The starting design was a 116-residue nanobody set against a largely helical face of the enamine deaminase RidA (YjgF/YER057c/UK114 family) from Dielma fastidiosa. All structures and binding changes described here were computed, with none measured at the bench.

Target sequence: MLKIDRIDSSKGASRIVKYNGIAYFTGHSARPGFKTLKEQTAAVLARYDELFAQHGLKKENIIVMNAYLADIKMIDEFNEVYEAWIDGVYAPAGVAVEAKPMGENNLLELQFNVAYDESEEA

Starting nanobody: EVQLVESGGGLVQAGGSLRLFCAASGFTFSLNSMAWLRQAPGKRREWVALISVSGWKAYADSVKDRFTISRDNAKNTVSLQMNSLKPEDTAIYFCARSDDDDDWLWGQGTQVTVSS

The two are predicted to dock like this:
């Protein structure tokens, strides 16, 4: 039987699914009240810092980043904030594409996969 | 119960400085990102600054380089240093945290008035 940890599950999704040393996050968009892409990027990245701390995950262990931008021409604004947040030592495999995020005013949805050490799990 | 109590507001001349404080209780402060929001009369509440659990900071473009957010996890406090204040910074300032449902929880606010 596979050991799959499903964290903060709702009807159609889990916020985090852990299997075989990788934590798979659901995509996240910014909370209401953030207007620009830079502001929404900062809000989402701060949310991931919370989730990493709450679940014993480390930013340095991000292995995949998927970014979905409402307007791909804005990629440099996303990169300005993202590159300041990630310090280059942690550069994951990644893709950024144009897609309409769910939610009326969302300019970004961001998803990470994060490695973790199974031997440190109880 | 979660409580966020803002202080340090007041009347200041344009070009002046103020420091706002927020005392937090009722939750694990060190595991929550914290933010400052503001609301001017007749306008929507807007984001000003945030500080993540790791100490990473981000600012609205309108306040960048003038405002500095900081936190003290030992005292459960967030502060906002506001320099080079402008009349358009006049607002009620709210300390805020996120909850698990991606909503904001905020305090009662503290008034900042910048006269020209």
């Amino acid at each position: 039987m596979l050991k799959i940890d499903r964290i903060d599950s709702s009807k159609g999704a889990s916020r985090i699914v852990k299997y075989n040393g990788i934590a798979y996050f659901t995509g996240h968009s910014a909370r209401p009240g953030f207007k620009t892409l830079k502001e929404q990027t900062a809000a989402v990245l701060a949310r991931y810092d919370e989730l990493f701390a709450q679940h014993g995950l480390k930013k340095e262990n991000i292995i995949v980043m998927n970014a979905y931008l409402a307007d791909i021409k804005m990629i440099d604004e996303f990169n300005e904030v993202y590159e300041a947040w990630i310090d280059g030592v942690y550069a994951p495999a990644g893709v950024a594409v144009e897609a309409k995020p769910m939610g009326e005013n969302n300019l970004l949805e961001l998803q990470f996969n994060v490695a973790y050490d199974e031997s440190e799990e109880a | 119960e979660v409580q966020l109590v803002e202080s340090g507001g007041g009347l200041v001349q344009a070009g002046g400085s103020l420091r706002l404080f927020c005392a937090a209780s009722g939750f694990t402060f060190s595991l929550n990102s914290m933010a400052w929001l503001r609301q001017a009369p007749g306008k929507r509440r807007e984001w000003v600054a945030l500080i993540s659990v790791s100490g990473w900071k981000a600012y609205a473009d309108s306040v960048k380089d003038r405002f500095t957010i900081s936190r003290d996890n030992a005292k459960n406090t967030v502060s906002l240093q506001m320099n080079s204040l402008k009349p358009e910074d006049t607002a009620i300032y709210f300390c805020a945290r996120s909850d698990d449902d991606d909503d904001w929880l905020w305090g009662q606010g503290t008034q900042v008035t910048v006269s020209s």

Numbering runs sequentially along each chain, without an antibody scheme. In CDR2, the binder's Leu50 rested on target Ala46, Ser52 and Ser54 hydrogen-bonded to target Asp49, and Trp56 lay against target Ala42, Leu45, Val81 and Trp85. Ser33 in CDR1 and Ser98 in CDR3 hydrogen-bonded to target Glu50, while framework Trp47 and CDR3's Trp104 met target Phe34. Each trial was compared with the baseline, the best design up to that point.

The first trial was L50F, in CDR2, and predicted affinity fell sharply. Leucine had packed on target Ala46, and phenylalanine also reached Phe34, Ala42 and Ala43. But the binder's Ser52 lost its packing on target Ala46, suggesting that the ring gained its contacts at the expense of the surrounding fit.

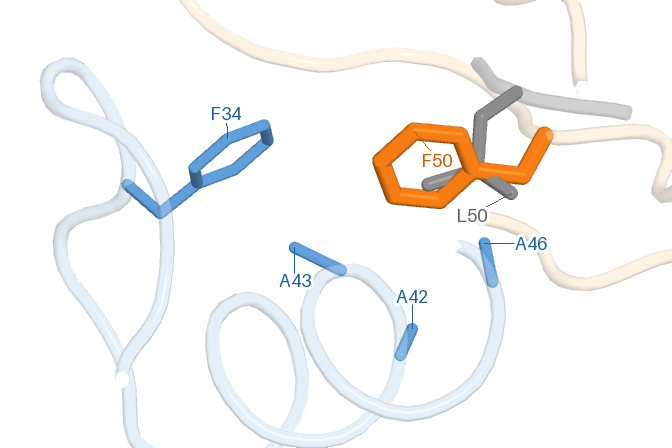
L50F beside target Phe34, Ala42, Ala43 and Ala46, with the old side chain gray, the new one orange and target residues blue. The close-ups each come from a single predicted structure, whose polar contacts are dashed; some don't hold up in repeat predictions, and the text doesn't count them.

In the S33A variant, modelled binding was about as strong as in the baseline. Removing this CDR1 hydroxyl cost the side-chain hydrogen bonds to target Glu50 and the backbone of Ala46. Alanine kept the backbone hydrogen bond and packing with Glu50, so the hydroxyl appeared dispensable.

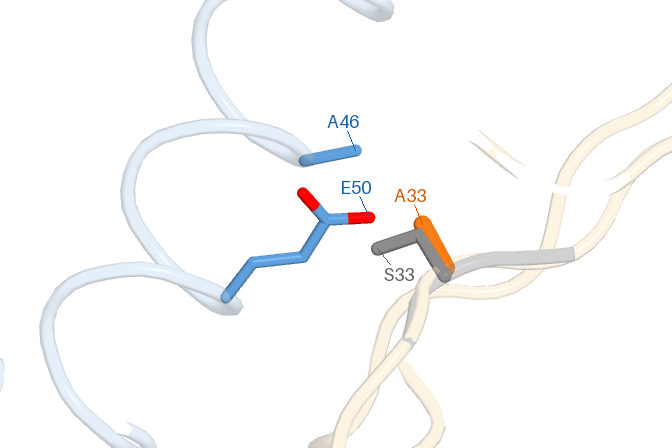
S33A with target Ala46 and Glu50.

Benchmarked against the baseline, S33E+D102T ranked lower for predicted binding. The new Glu33 formed a salt bridge with target Arg31 but placed its negative charge near target Glu50, where serine had offered a hydrogen bond. In CDR3, Thr102 packed on target Pro32, whereas aspartate had packed on Arg31. Charge repulsion is a plausible cause, though neither swap was tested alone.

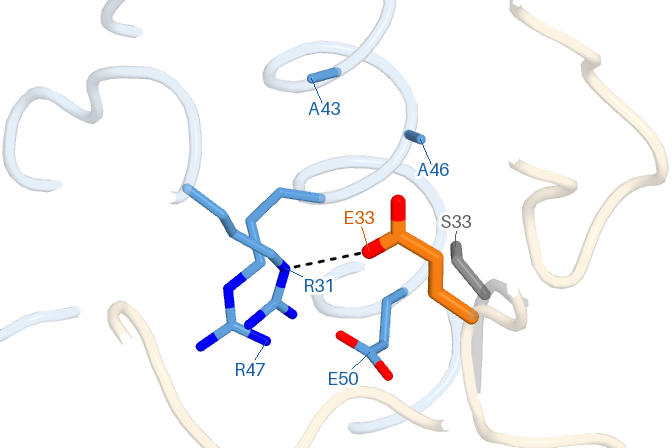
S33E among target Arg31, Ala46, Arg47 and Glu50.

Where L50S was made, computed affinity dropped. Serine lost leucine's packing on target Ala46 and found no steady partner. Hydrogen bonds from the binder's Ser33 to target Glu50 and from its Ser54 to target Asp49 also disappeared. With both a larger and a smaller residue faring worse, leucine seemed well sized for this nonpolar patch.

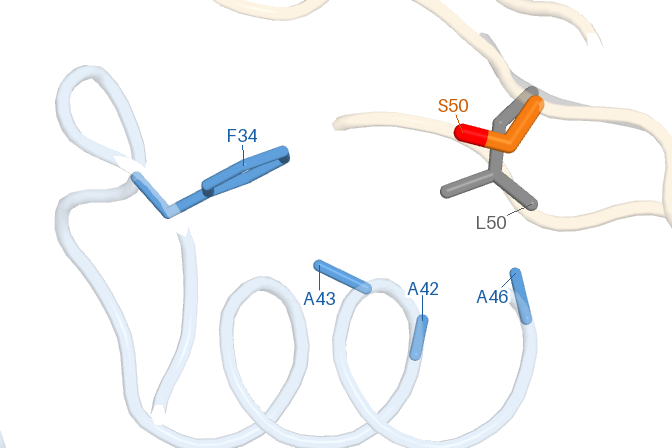
L50S facing target Phe34, Ala42, Ala43 and Ala46.

With S52L, also in CDR2, the predicted bond with the target was far weaker. Serine had tucked against target Ala46 and Asp49, hydrogen-bonding to the latter. Leucine is bulkier and has no hydroxyl, either of which could matter, but the complex was too uncertain to read new contacts from.

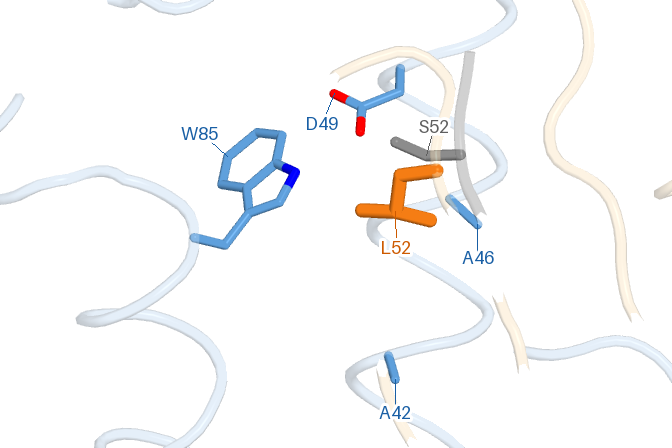
S52L near target Ala46, Asp49 and Trp85.

S52F, at the same position, ranked below the baseline for modelled binding. The ring spread across target Ala42, Leu45, Ala46, Asp49 and Trp85, but serine's hydrogen bond was gone and the binder's Trp56 lost contact with target Leu45. The added packing apparently could not cover those losses.

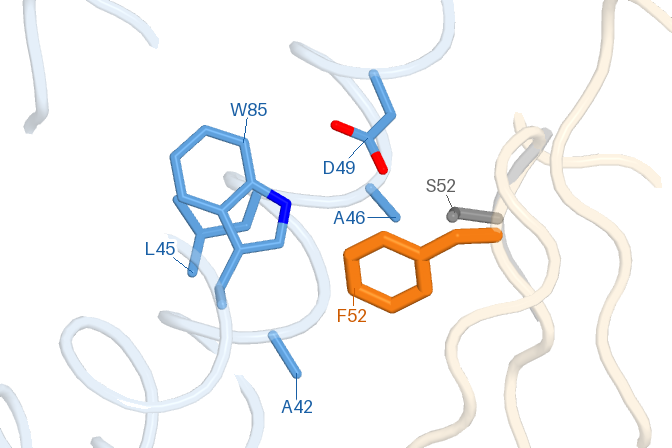
S52F with target Ala42, Leu45, Ala46, Asp49 and Trp85.

Next came S52D, and expected affinity plunged. No reliable binding geometry emerged, but the chemistry suggests a cause: a hydrogen-bond donor next to target Asp49 had become another negative charge.

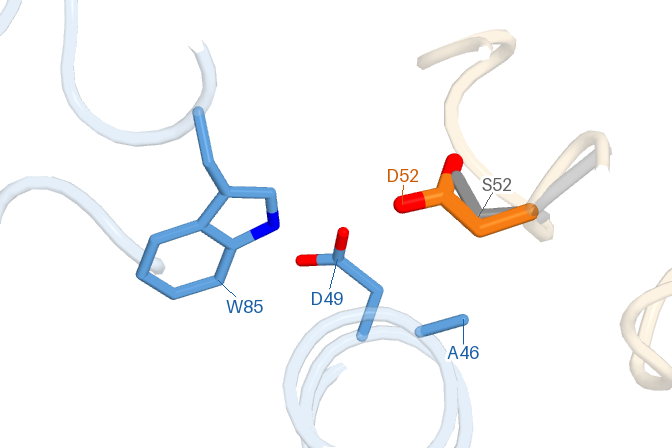
S52D near target Ala46, Asp49 and Trp85.

In the S52I variant, computed binding was much weaker than in the baseline, and the nanobody again could not be placed with confidence. Size alone did not explain this position, since phenylalanine had done less harm than leucine or isoleucine. What all the replacements lacked was serine's small, hydroxyl-bearing side chain to pair with target Asp49.

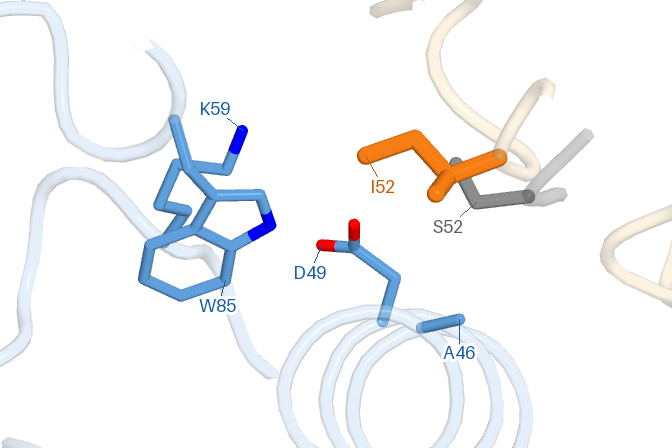
S52I near target Ala46, Asp49 and Trp85.

A58P+D100Y ranked about level with the baseline for predicted binding. In CDR2, Pro58 packed on target Ala42, which alanine had only grazed. In CDR3, Tyr100 turned a glancing contact with target Arg47 into a backbone hydrogen bond. The binder's Leu31 meanwhile came away from target Ala53, and the pair was not kept.

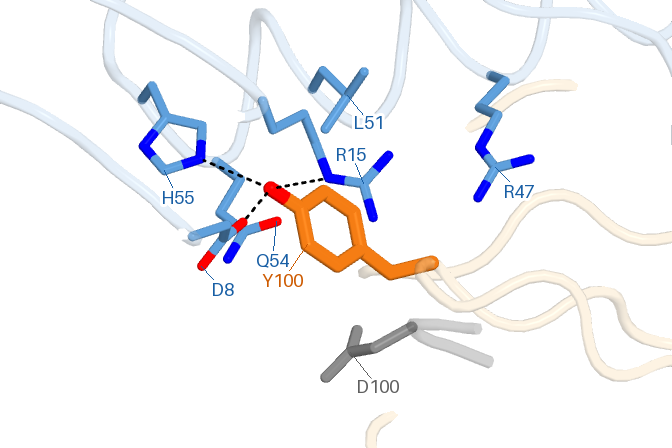
D100Y with nearby target residues including Arg15, Arg47 and Gln54.

Where L31F+V53Q was introduced, modelled affinity declined. In CDR1, Leu31 had packed on target Ala53, but phenylalanine merely brushed Glu50. In CDR2, Gln53 hydrogen-bonded to the backbone of target Asp49 and reached Ala53, giving up valine's packing on Glu50. The longer side chains may have fitted the helix less well, though their effects could not be separated.

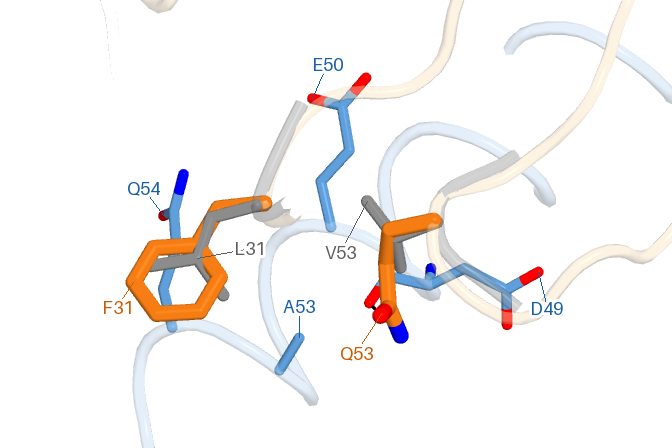
L31F+V53Q along target Asp49, Glu50, Ala53 and Gln54.

In the D99T+D101G variant, the predicted bond was stronger, and this became the baseline. Both swaps removed acids from a run of aspartates in CDR3. Asp99 had only skimmed target Arg31 and Arg47, whereas Thr99 made a backbone hydrogen bond to Arg31. Asp101 had no stable partner, and glycine lightly touched target Arg31. The gain came even though the binder's Leu31 and Ser98 lost some packing. Less crowded charge or a more flexible loop may have helped, but neither swap can be credited alone.

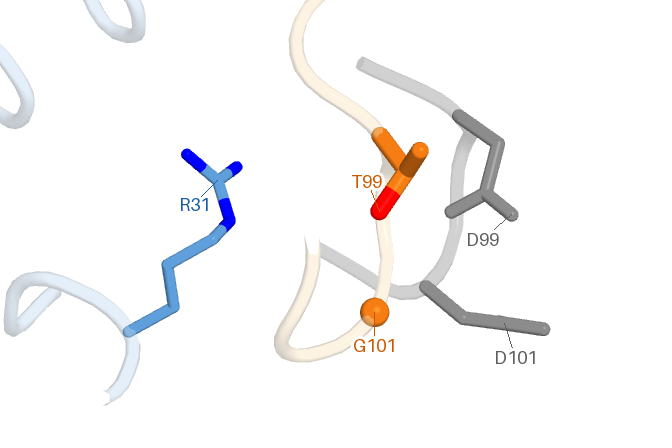
D99T+D101G beside target Arg31.

Set against this new baseline, D100E ranked about equally for computed binding. Aspartate had grazed target Arg47, and the longer glutamate also brushed Arg15 and Gln54. It formed no salt bridge, which may be why the extra reach did little.

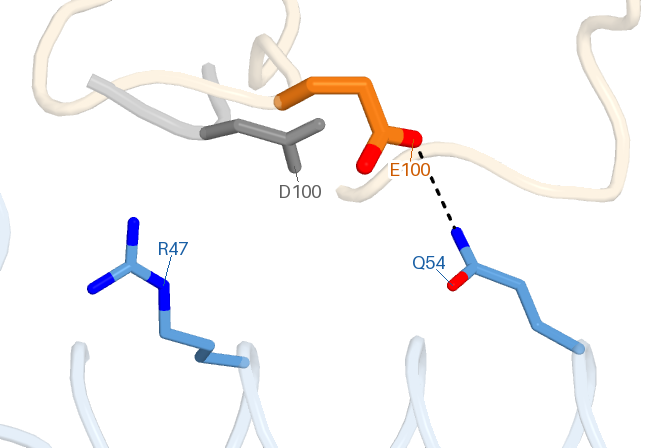
D100E near target Arg47 and Gln54.

Where W104Y was made, predicted affinity was essentially preserved. This CDR3 tryptophan had packed on target Arg31 and Phe34, while tyrosine held no lasting contact. The binder's Leu50 picked up target Ala42, but the contacts did not clearly explain why the loss cost so little.

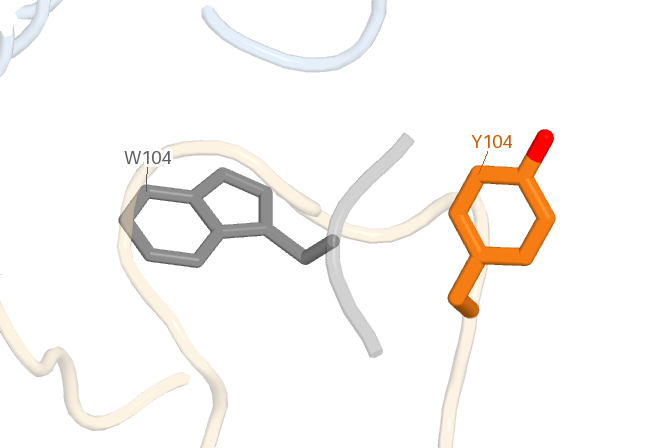
W104Y, with the old binder laid onto the new pose and no target residue close enough to be drawn.

With D102V+W104E, modelled binding was again about as strong as in the baseline. Val102 packed on target Gly33, where aspartate had only brushed Arg31 and Pro32. Glu104 traded tryptophan's packing for a salt bridge with target Arg31. This end of CDR3 seemed to accept quite different chemistries, and the baseline stayed unchanged.

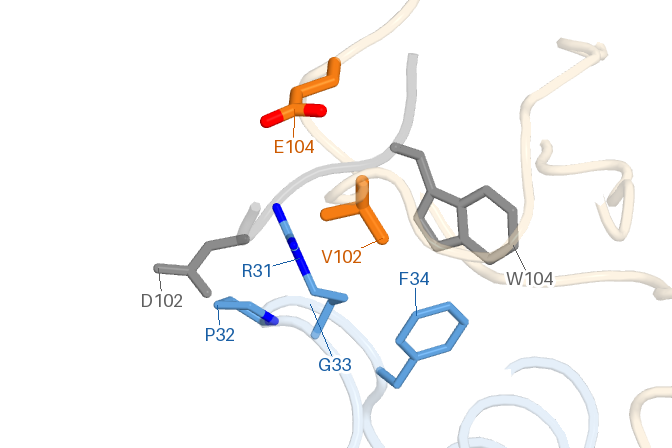
D102V+W104E by target Arg31, Pro32, Gly33 and Phe34, with the old binder laid onto the new pose.

Back in CDR2, S54T ranked above the baseline for predicted binding and was carried forward. Threonine kept serine's hydrogen bond to target Asp49 and also packed against that residue. Its extra methyl group probably improved the fit without sacrificing the hydroxyl.

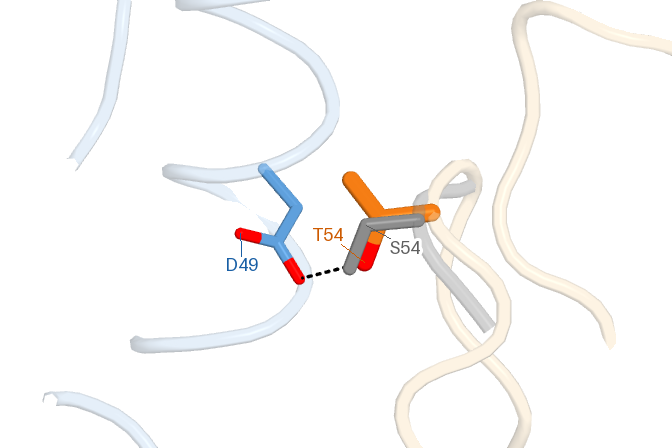
S54T beside target Asp49.

Where N32S was added in CDR1, computed affinity climbed, and the swap was kept. Asparagine and serine both made only faint contact with target Glu50, so the contacts did not account for the gain.

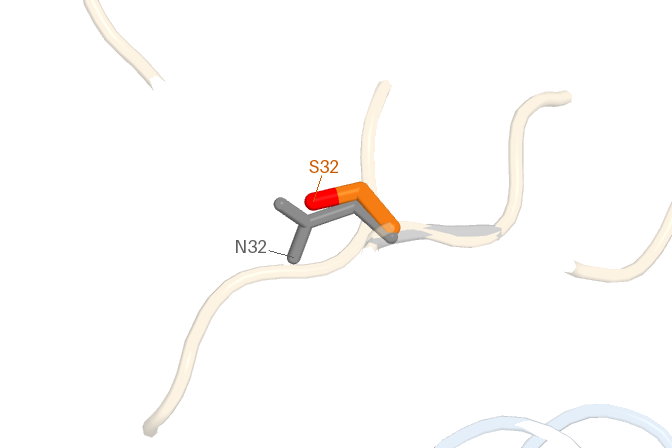
N32S, with no target residue close enough to be drawn.

The best design overall therefore carried N32S+S54T+D99T+D101G. It was predicted to bind far better than the start, with a confidently modelled interface.

Final nanobody: EVQLVESGGGLVQAGGSLRLFCAASGFTFSLSSMAWLRQAPGKRREWVALISVTGWKAYADSVKDRFTISRDNAKNTVSLQMNSLKPEDTAIYFCARSTDGDDWLWGQGTQVTVSS

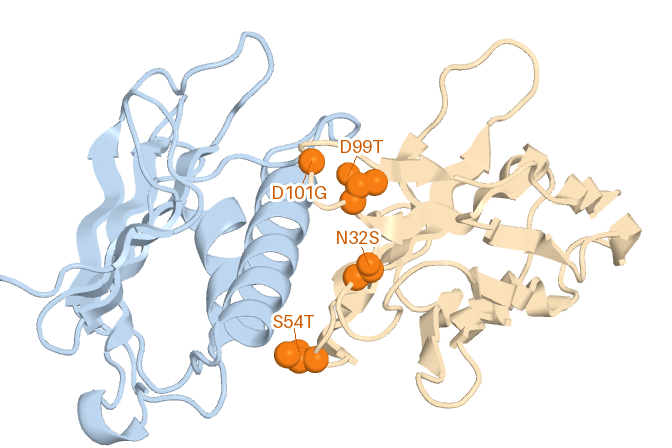
The final complex, with the target pale blue, the binder pale orange and side chains that differ from the start as orange spheres.

For this target, the predictions favor a CDR2 fitted closely to the helix bearing Ala46 and Asp49. That means a mid-sized nonpolar leucine at binder position 50, serine at 52 and threonine at 54, with both hydroxyls meeting target Asp49. Binder Trp47 and Trp56 covered nonpolar surface on either side, and Ser98 hydrogen-bonded to target Glu50, though none of these was varied. Small residues suited binder positions 32 and 33, and Thr99 with Gly101 suited the loop by target Arg31, while positions 100, 102 and 104 were tolerant. The predictions argue against an aromatic ring or a serine at binder position 50, bulk at 52, and acids placed beside target Asp49 or, less certainly, Glu50.